# Tuning a minibinder against BamE

The surface covered here on BamE, an outer membrane protein assembly factor, comprises a short helix and its neighbouring strands and loops. It mixes hydrophobic side chains with charges of both signs.

Target sequence: MAFALVACDGRGRAYEDLRLMRLTEGESTDQDVRKLFGAPSAVRDINGGKGLVYPLGPEGPYTLLIKIDATGKYQGRENLLTRSNFERVTRGMKEVDVLVMLGRPGHAQKFPLKQQSSWEWRFVDGGTERVFVVTFDERGTVVNAAVEDDPRQSGGR

Starting binder, a helical design of 66 residues: MTKEEALKDFKRKIERLKKKFEEFLEEMKKEGGGSESAKNKFRTIKNAFKTLMEIGKEFYQNDMNQ

Structures and outcomes alike are computational: a prediction, not an assay, decides each verdict. Each trial makes one or two swaps in the reference, the best binder so far.

## Trial 1: Gly56Arg

Under the Gly56Arg variant, interaction with the target is predicted to be disfavoured. Position 56 lies in the binder's second helix. Neither the starting design nor the variant can be placed reliably on BamE, so contacts cannot explain the result. The starting design remains the reference.

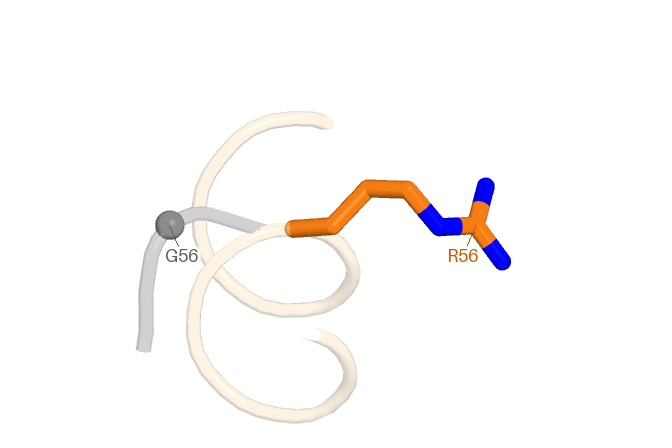
Gly56Arg, with the old binder laid onto the new pose, the old side chain gray and the new one orange; target residues, blue in close-ups, are too distant to be drawn here. Here and below, any dashes link polar atoms that lie close in one sampled model; the description keeps to bonds found in a majority of the models.

## Trial 2: Asn40Ile

Asn40Ile is expected to leave the binder holding the target less tightly. A branched hydrocarbon replaces a polar amide on helix 2, but the binding mode remains uncertain, and with it the cause. Asn40 stays.

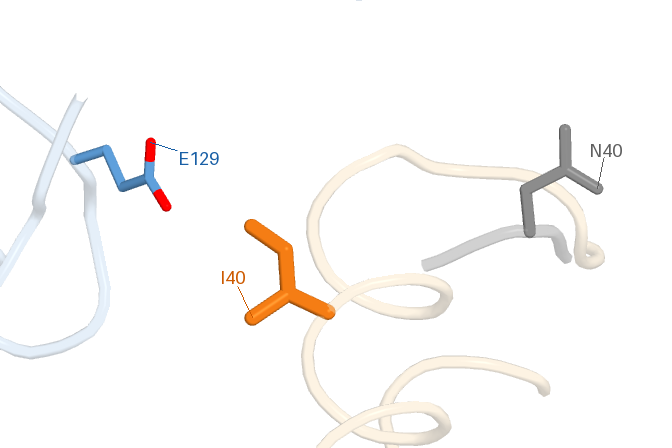
Asn40Ile with target Glu129, the old binder laid onto the new pose.

## Trial 3: Ile55Phe and Glu58Ser

With Ile55Phe and Glu58Ser, the modelled binder appears to bind less tightly. Helix 2 gains an aromatic ring and loses a negative charge. No dependable pose emerges, and neither swap can be blamed alone. Both are dropped.

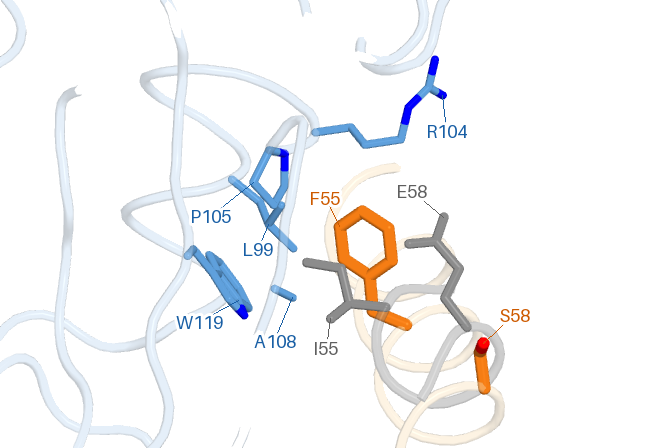
Ile55Phe and Glu58Ser with target Leu99, Arg104, Pro105, Ala108 and Trp119.

## Trial 4: Leu52Phe

Carrying Leu52Phe, the binder is impaired in predicted binding relative to the reference. This helix 2 side chain stays hydrophobic but grows larger, and there is still no trustworthy interface from which to read a reason. Leu52 is retained.

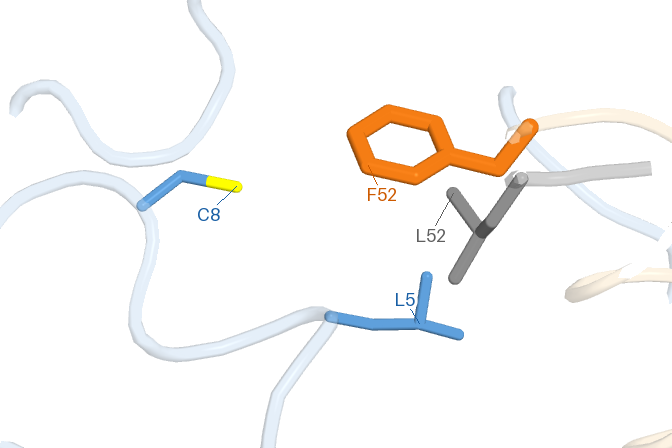
Leu52Phe with target Leu5 and Cys8, the old binder laid onto the new pose.

## Trial 5: Ile55Ala

Swapping in Ile55Ala is predicted to give a weaker binder. Alanine suits a helix but offers less hydrophobic surface, although without a settled pose that loss cannot be tied to any contact. The reference stands.

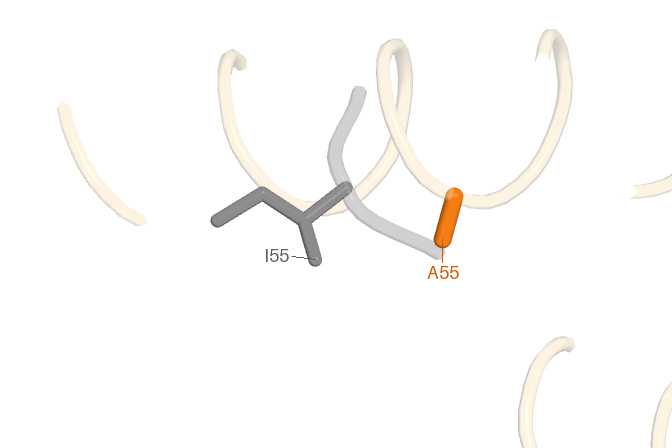
Ile55Ala, the old binder laid onto the new pose, with no target residue near enough to draw.

## Trial 6: Ile45Lys

Set against the reference, Ile45Lys is computed to be far better. The binder now takes a well-defined position, with Lys45 on helix 2 just grazing target Val96 and Asp97. Lysine plausibly suits this spot because its hydrocarbon stem can lie beside valine while its positive tip approaches aspartate, though such light contact hardly explains so large a gain. This variant becomes the reference.

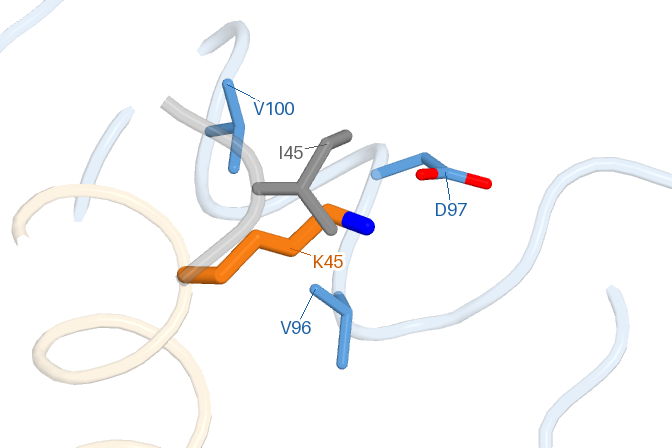
Ile45Lys with target Val96, Asp97 and Val100.

## Trial 7: Gly56Arg

Under Gly56Arg, now alongside Lys45, interaction with the target is predicted to be favoured. Glycine makes no lasting contact, whereas arginine forms a salt bridge with target Glu95. On binder helix 1, Arg12 and Arg16 gain salt bridges to target Glu138, although Asp9 also nears that like charge. Binder Met1 leaves target Pro112.

The contrast with trial 1 suggests that the arginine helps only once the binder is seated near its partner. Arg56 is carried forward.

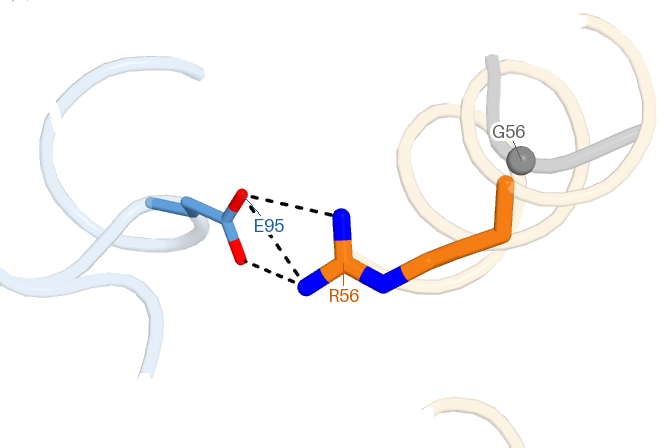
Gly56Arg with target Glu95.

## Trial 8: Lys41Val

Lys41Val is expected to leave the binder holding the target far less tightly. Lys41, on helix 2, only brushes target Asp45, yet with valine the binder loses its defined placement. Lost charge attraction or valine's poorer fit to a helix may contribute, but the contact alone does not account for the drop. Lys41 stays.

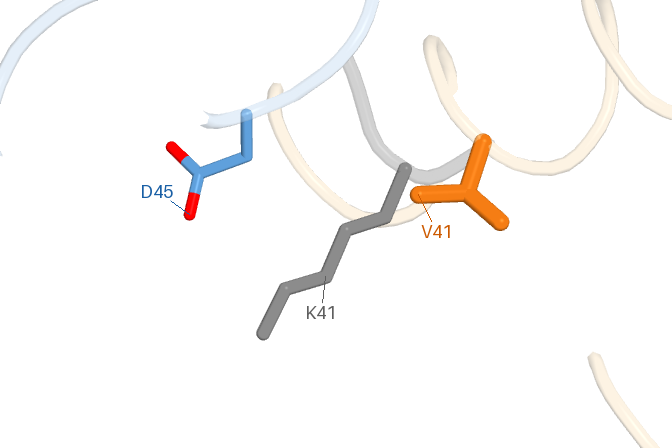
Lys41Val with target Asp45, the variant laid onto the earlier design's pose.

## Trial 9: Thr51Asp

With Thr51Asp, the modelled binder appears to bind about as tightly as before. Both side chains rest against target Leu99 and Arg104 from helix 2, but binder Glu54 loses its salt bridge to that arginine. The added acid may simply trade one attraction for another. The reference keeps Thr51.

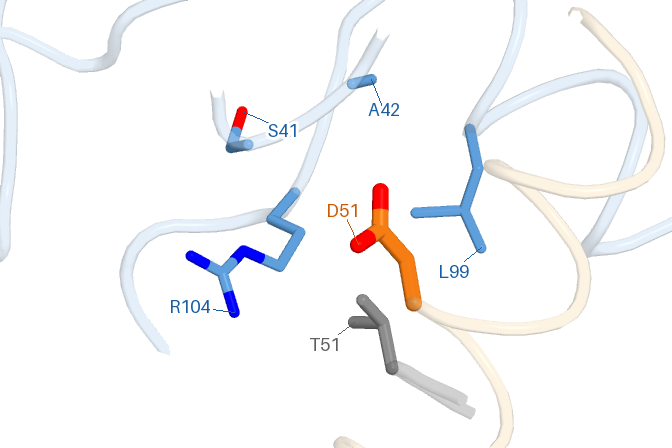
Thr51Asp with target Ser41, Ala42, Leu99 and Arg104.

## Trial 10: Asn40Trp

Carrying Asn40Trp, the binder is impaired in predicted binding. Asparagine lies against target Val43, and tryptophan extends that contact to target Asp45 and Lys50. However, binder Asn47 loses its hydrogen bond to the backbone of target Ser41. The bulky ring may shift the helix, costing more than the added contact repays. The swap is discarded.

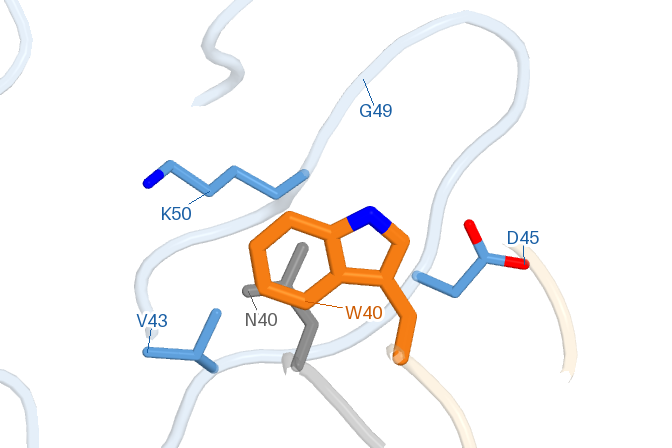
Asn40Trp with target Val43, Asp45, Gly49 and Lys50.

## Trial 11: Ala48Glu

Swapping in Ala48Glu is predicted to give a far weaker binder. Alanine on helix 2 nestles against target Leu99, whereas the glutamate variant has no reliable pose. A longer, charged side chain probably finds neither room nor enough water on this hydrophobic surface. Ala48 remains.

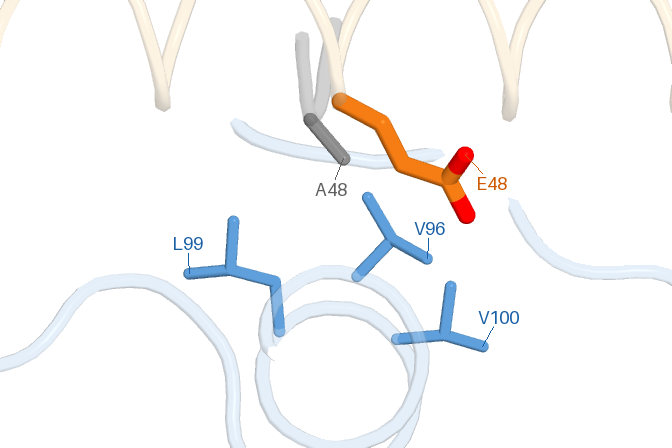
Ala48Glu with target Val96, Leu99 and Val100.

## Trial 12: Lys20Glu and Phe59Gln

Compared with the reference, the pair Lys20Glu and Phe59Gln is computed to be better. On helix 1, Lys20 hydrogen-bonds to the backbone of target Arg139, while Glu20 only skims that residue and target Lys94. On helix 2, Phe59 covers target Ala108, Gln109, Lys110 and Ser117, while Gln59 keeps just faint contact with Ala108 and Lys110.

Helix 1 also changes partners. Binder Arg16 moves its salt bridge from target Glu138 to Glu95, and binder Arg12 trades its bridge with Glu138 for a hydrogen bond to that residue's backbone. The like-charge pairing of binder Asp9 with target Glu138 disappears, though another arises between binder Lys13 and target Lys110. Since both swapped positions lose contact, the benefit may lie in this rearrangement. Neither swap can be credited alone, and both enter the reference.

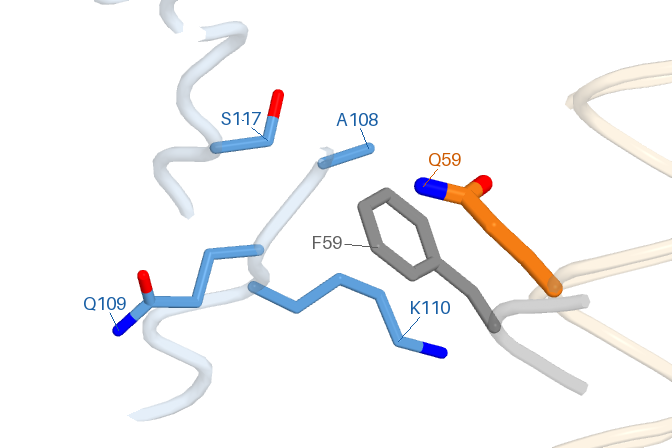
Phe59Gln with target Ala108, Gln109, Lys110 and Ser117.

## Trial 13: Lys57Trp

Under the Lys57Trp variant, interaction with the target is predicted to be essentially unaffected. Neither side chain keeps contact with BamE, suggesting that this helix 2 position points away from it. Binder Lys45 gains contact with target Val100, to no evident benefit. Lys57 is kept.

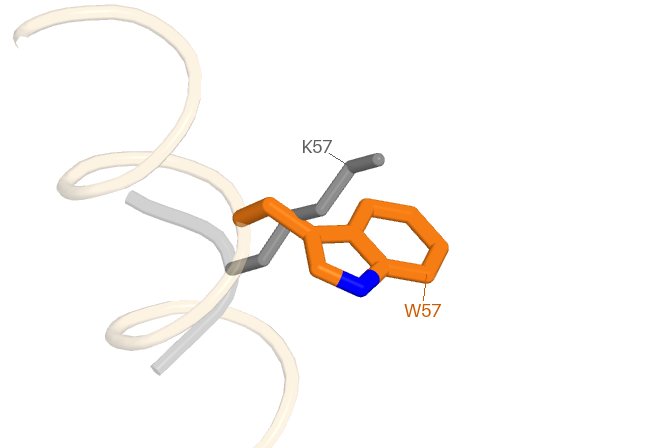
Lys57Trp, with no target residue near enough to draw.

## Trial 14: Asn40Ile

Asn40Ile is expected to leave the binder holding the target about as tightly. In the current reference, Asn40 both lies against target Asp45 and hydrogen-bonds to it. Isoleucine preserves only the packing, so the bond seems to add little net value. The different outcome in trial 2 comes from a binder without a settled pose. The reference is unchanged.

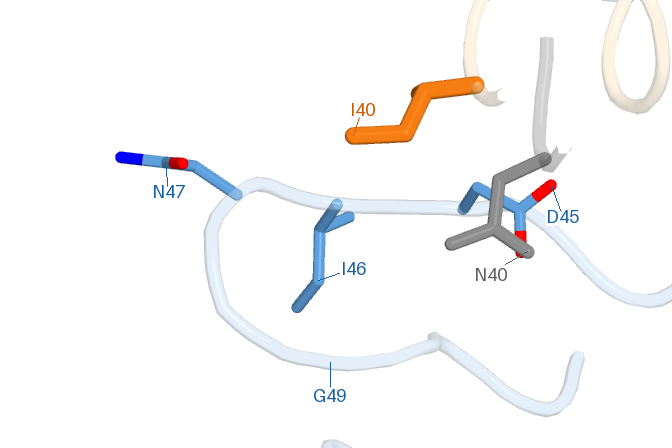
Asn40Ile with target Asp45, Ile46, Asn47 and Gly49.

## Trial 15: Thr51Phe

With Thr51Phe, the modelled binder appears to bind far less tightly. The ring still meets target Arg104, but touches target Ser41 in place of Leu99. Binder Glu58 loses its salt bridge to target Arg104, and binder Arg12 its hydrogen bond to the target's Glu138 backbone. Because the small aspartate is tolerated here, bulk is the likely problem. Thr51 stays.

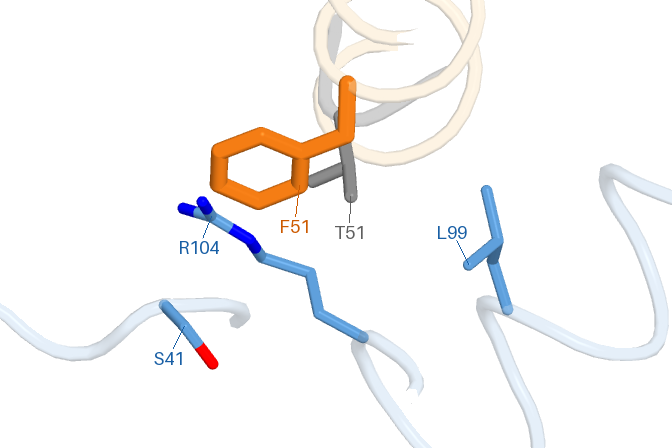
Thr51Phe with target Ser41, Leu99 and Arg104.

## Trial 16: Phe49Leu and Glu54Arg

Carrying Phe49Leu and Glu54Arg, the binder is greatly impaired in predicted binding. On helix 2, Phe49 leans on target Val96 and Glu54 pairs with target Arg104; neither replacement holds a contact. Salt bridges also vanish from binder Arg16, Lys45 and Glu58 to target Glu95, Asp97 and Arg104, respectively. Reduced packing and repulsion between arginines are both plausible causes, but the trial cannot separate them. Neither swap is kept.

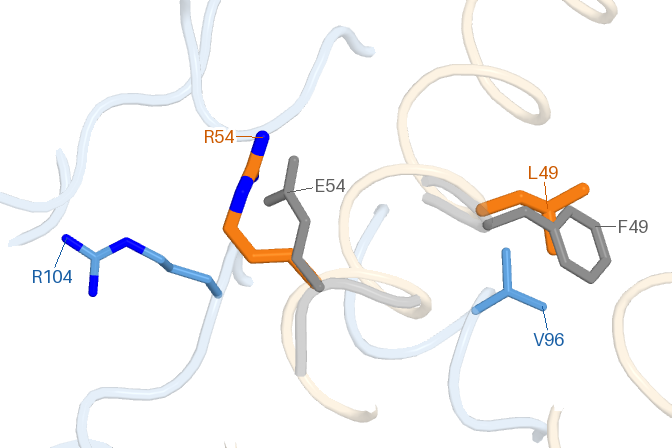
Phe49Leu and Glu54Arg with target Val96 and Arg104.

## What BamE wants from a binder

The best design overall comes from trial 12. It carries Lys20Glu, Ile45Lys, Gly56Arg and Phe59Gln, and is predicted to bind far better than the start.

Final sequence: MTKEEALKDFKRKIERLKKEFEEFLEEMKKEGGGSESAKNKFRTKKNAFKTLMEIRKEQYQNDMNQ

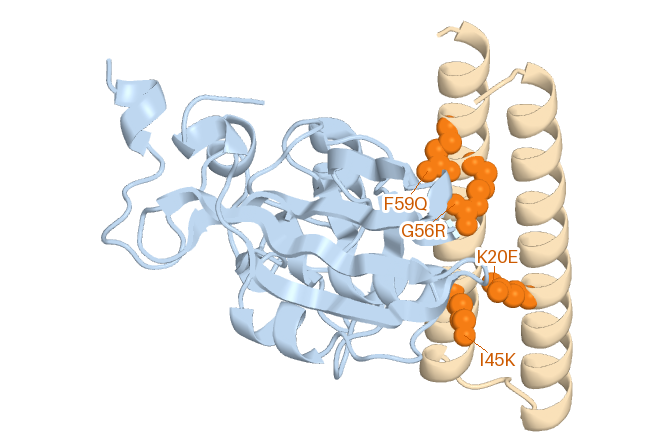
The whole final complex, with the target pale blue, the binder pale orange and side chains that differ from the start as orange spheres.

The predictions favour a largely hydrophobic face on binder helix 2. Phe49 meets target Val96, Leu52 and Ile55 cover target Leu99 and Trp119, and Thr44 rests on target Arg44 and Val100. Beside target Leu99, they favour a small nonpolar residue at binder position 48 and a compact one at 51.

Around this core, the predictions favour complementary charges. The clearest evidence is for binder Lys45 and Arg56, which pair with target Asp97 and Glu95 in the final model. Binder Glu54 and Glu58 engage target Arg104, and binder Asp9 and Asp63 engage target Lys110. From helix 1, Arg12 and Arg16 bond to the target's loop backbone around Glu138.

The predictions tolerate tryptophan at binder position 57 and, once the binder is seated, isoleucine at 40. They weigh against large aromatic rings at 40 and 51, valine at 41, glutamate at 48, and shrinking Phe49 while reversing the charge at 54.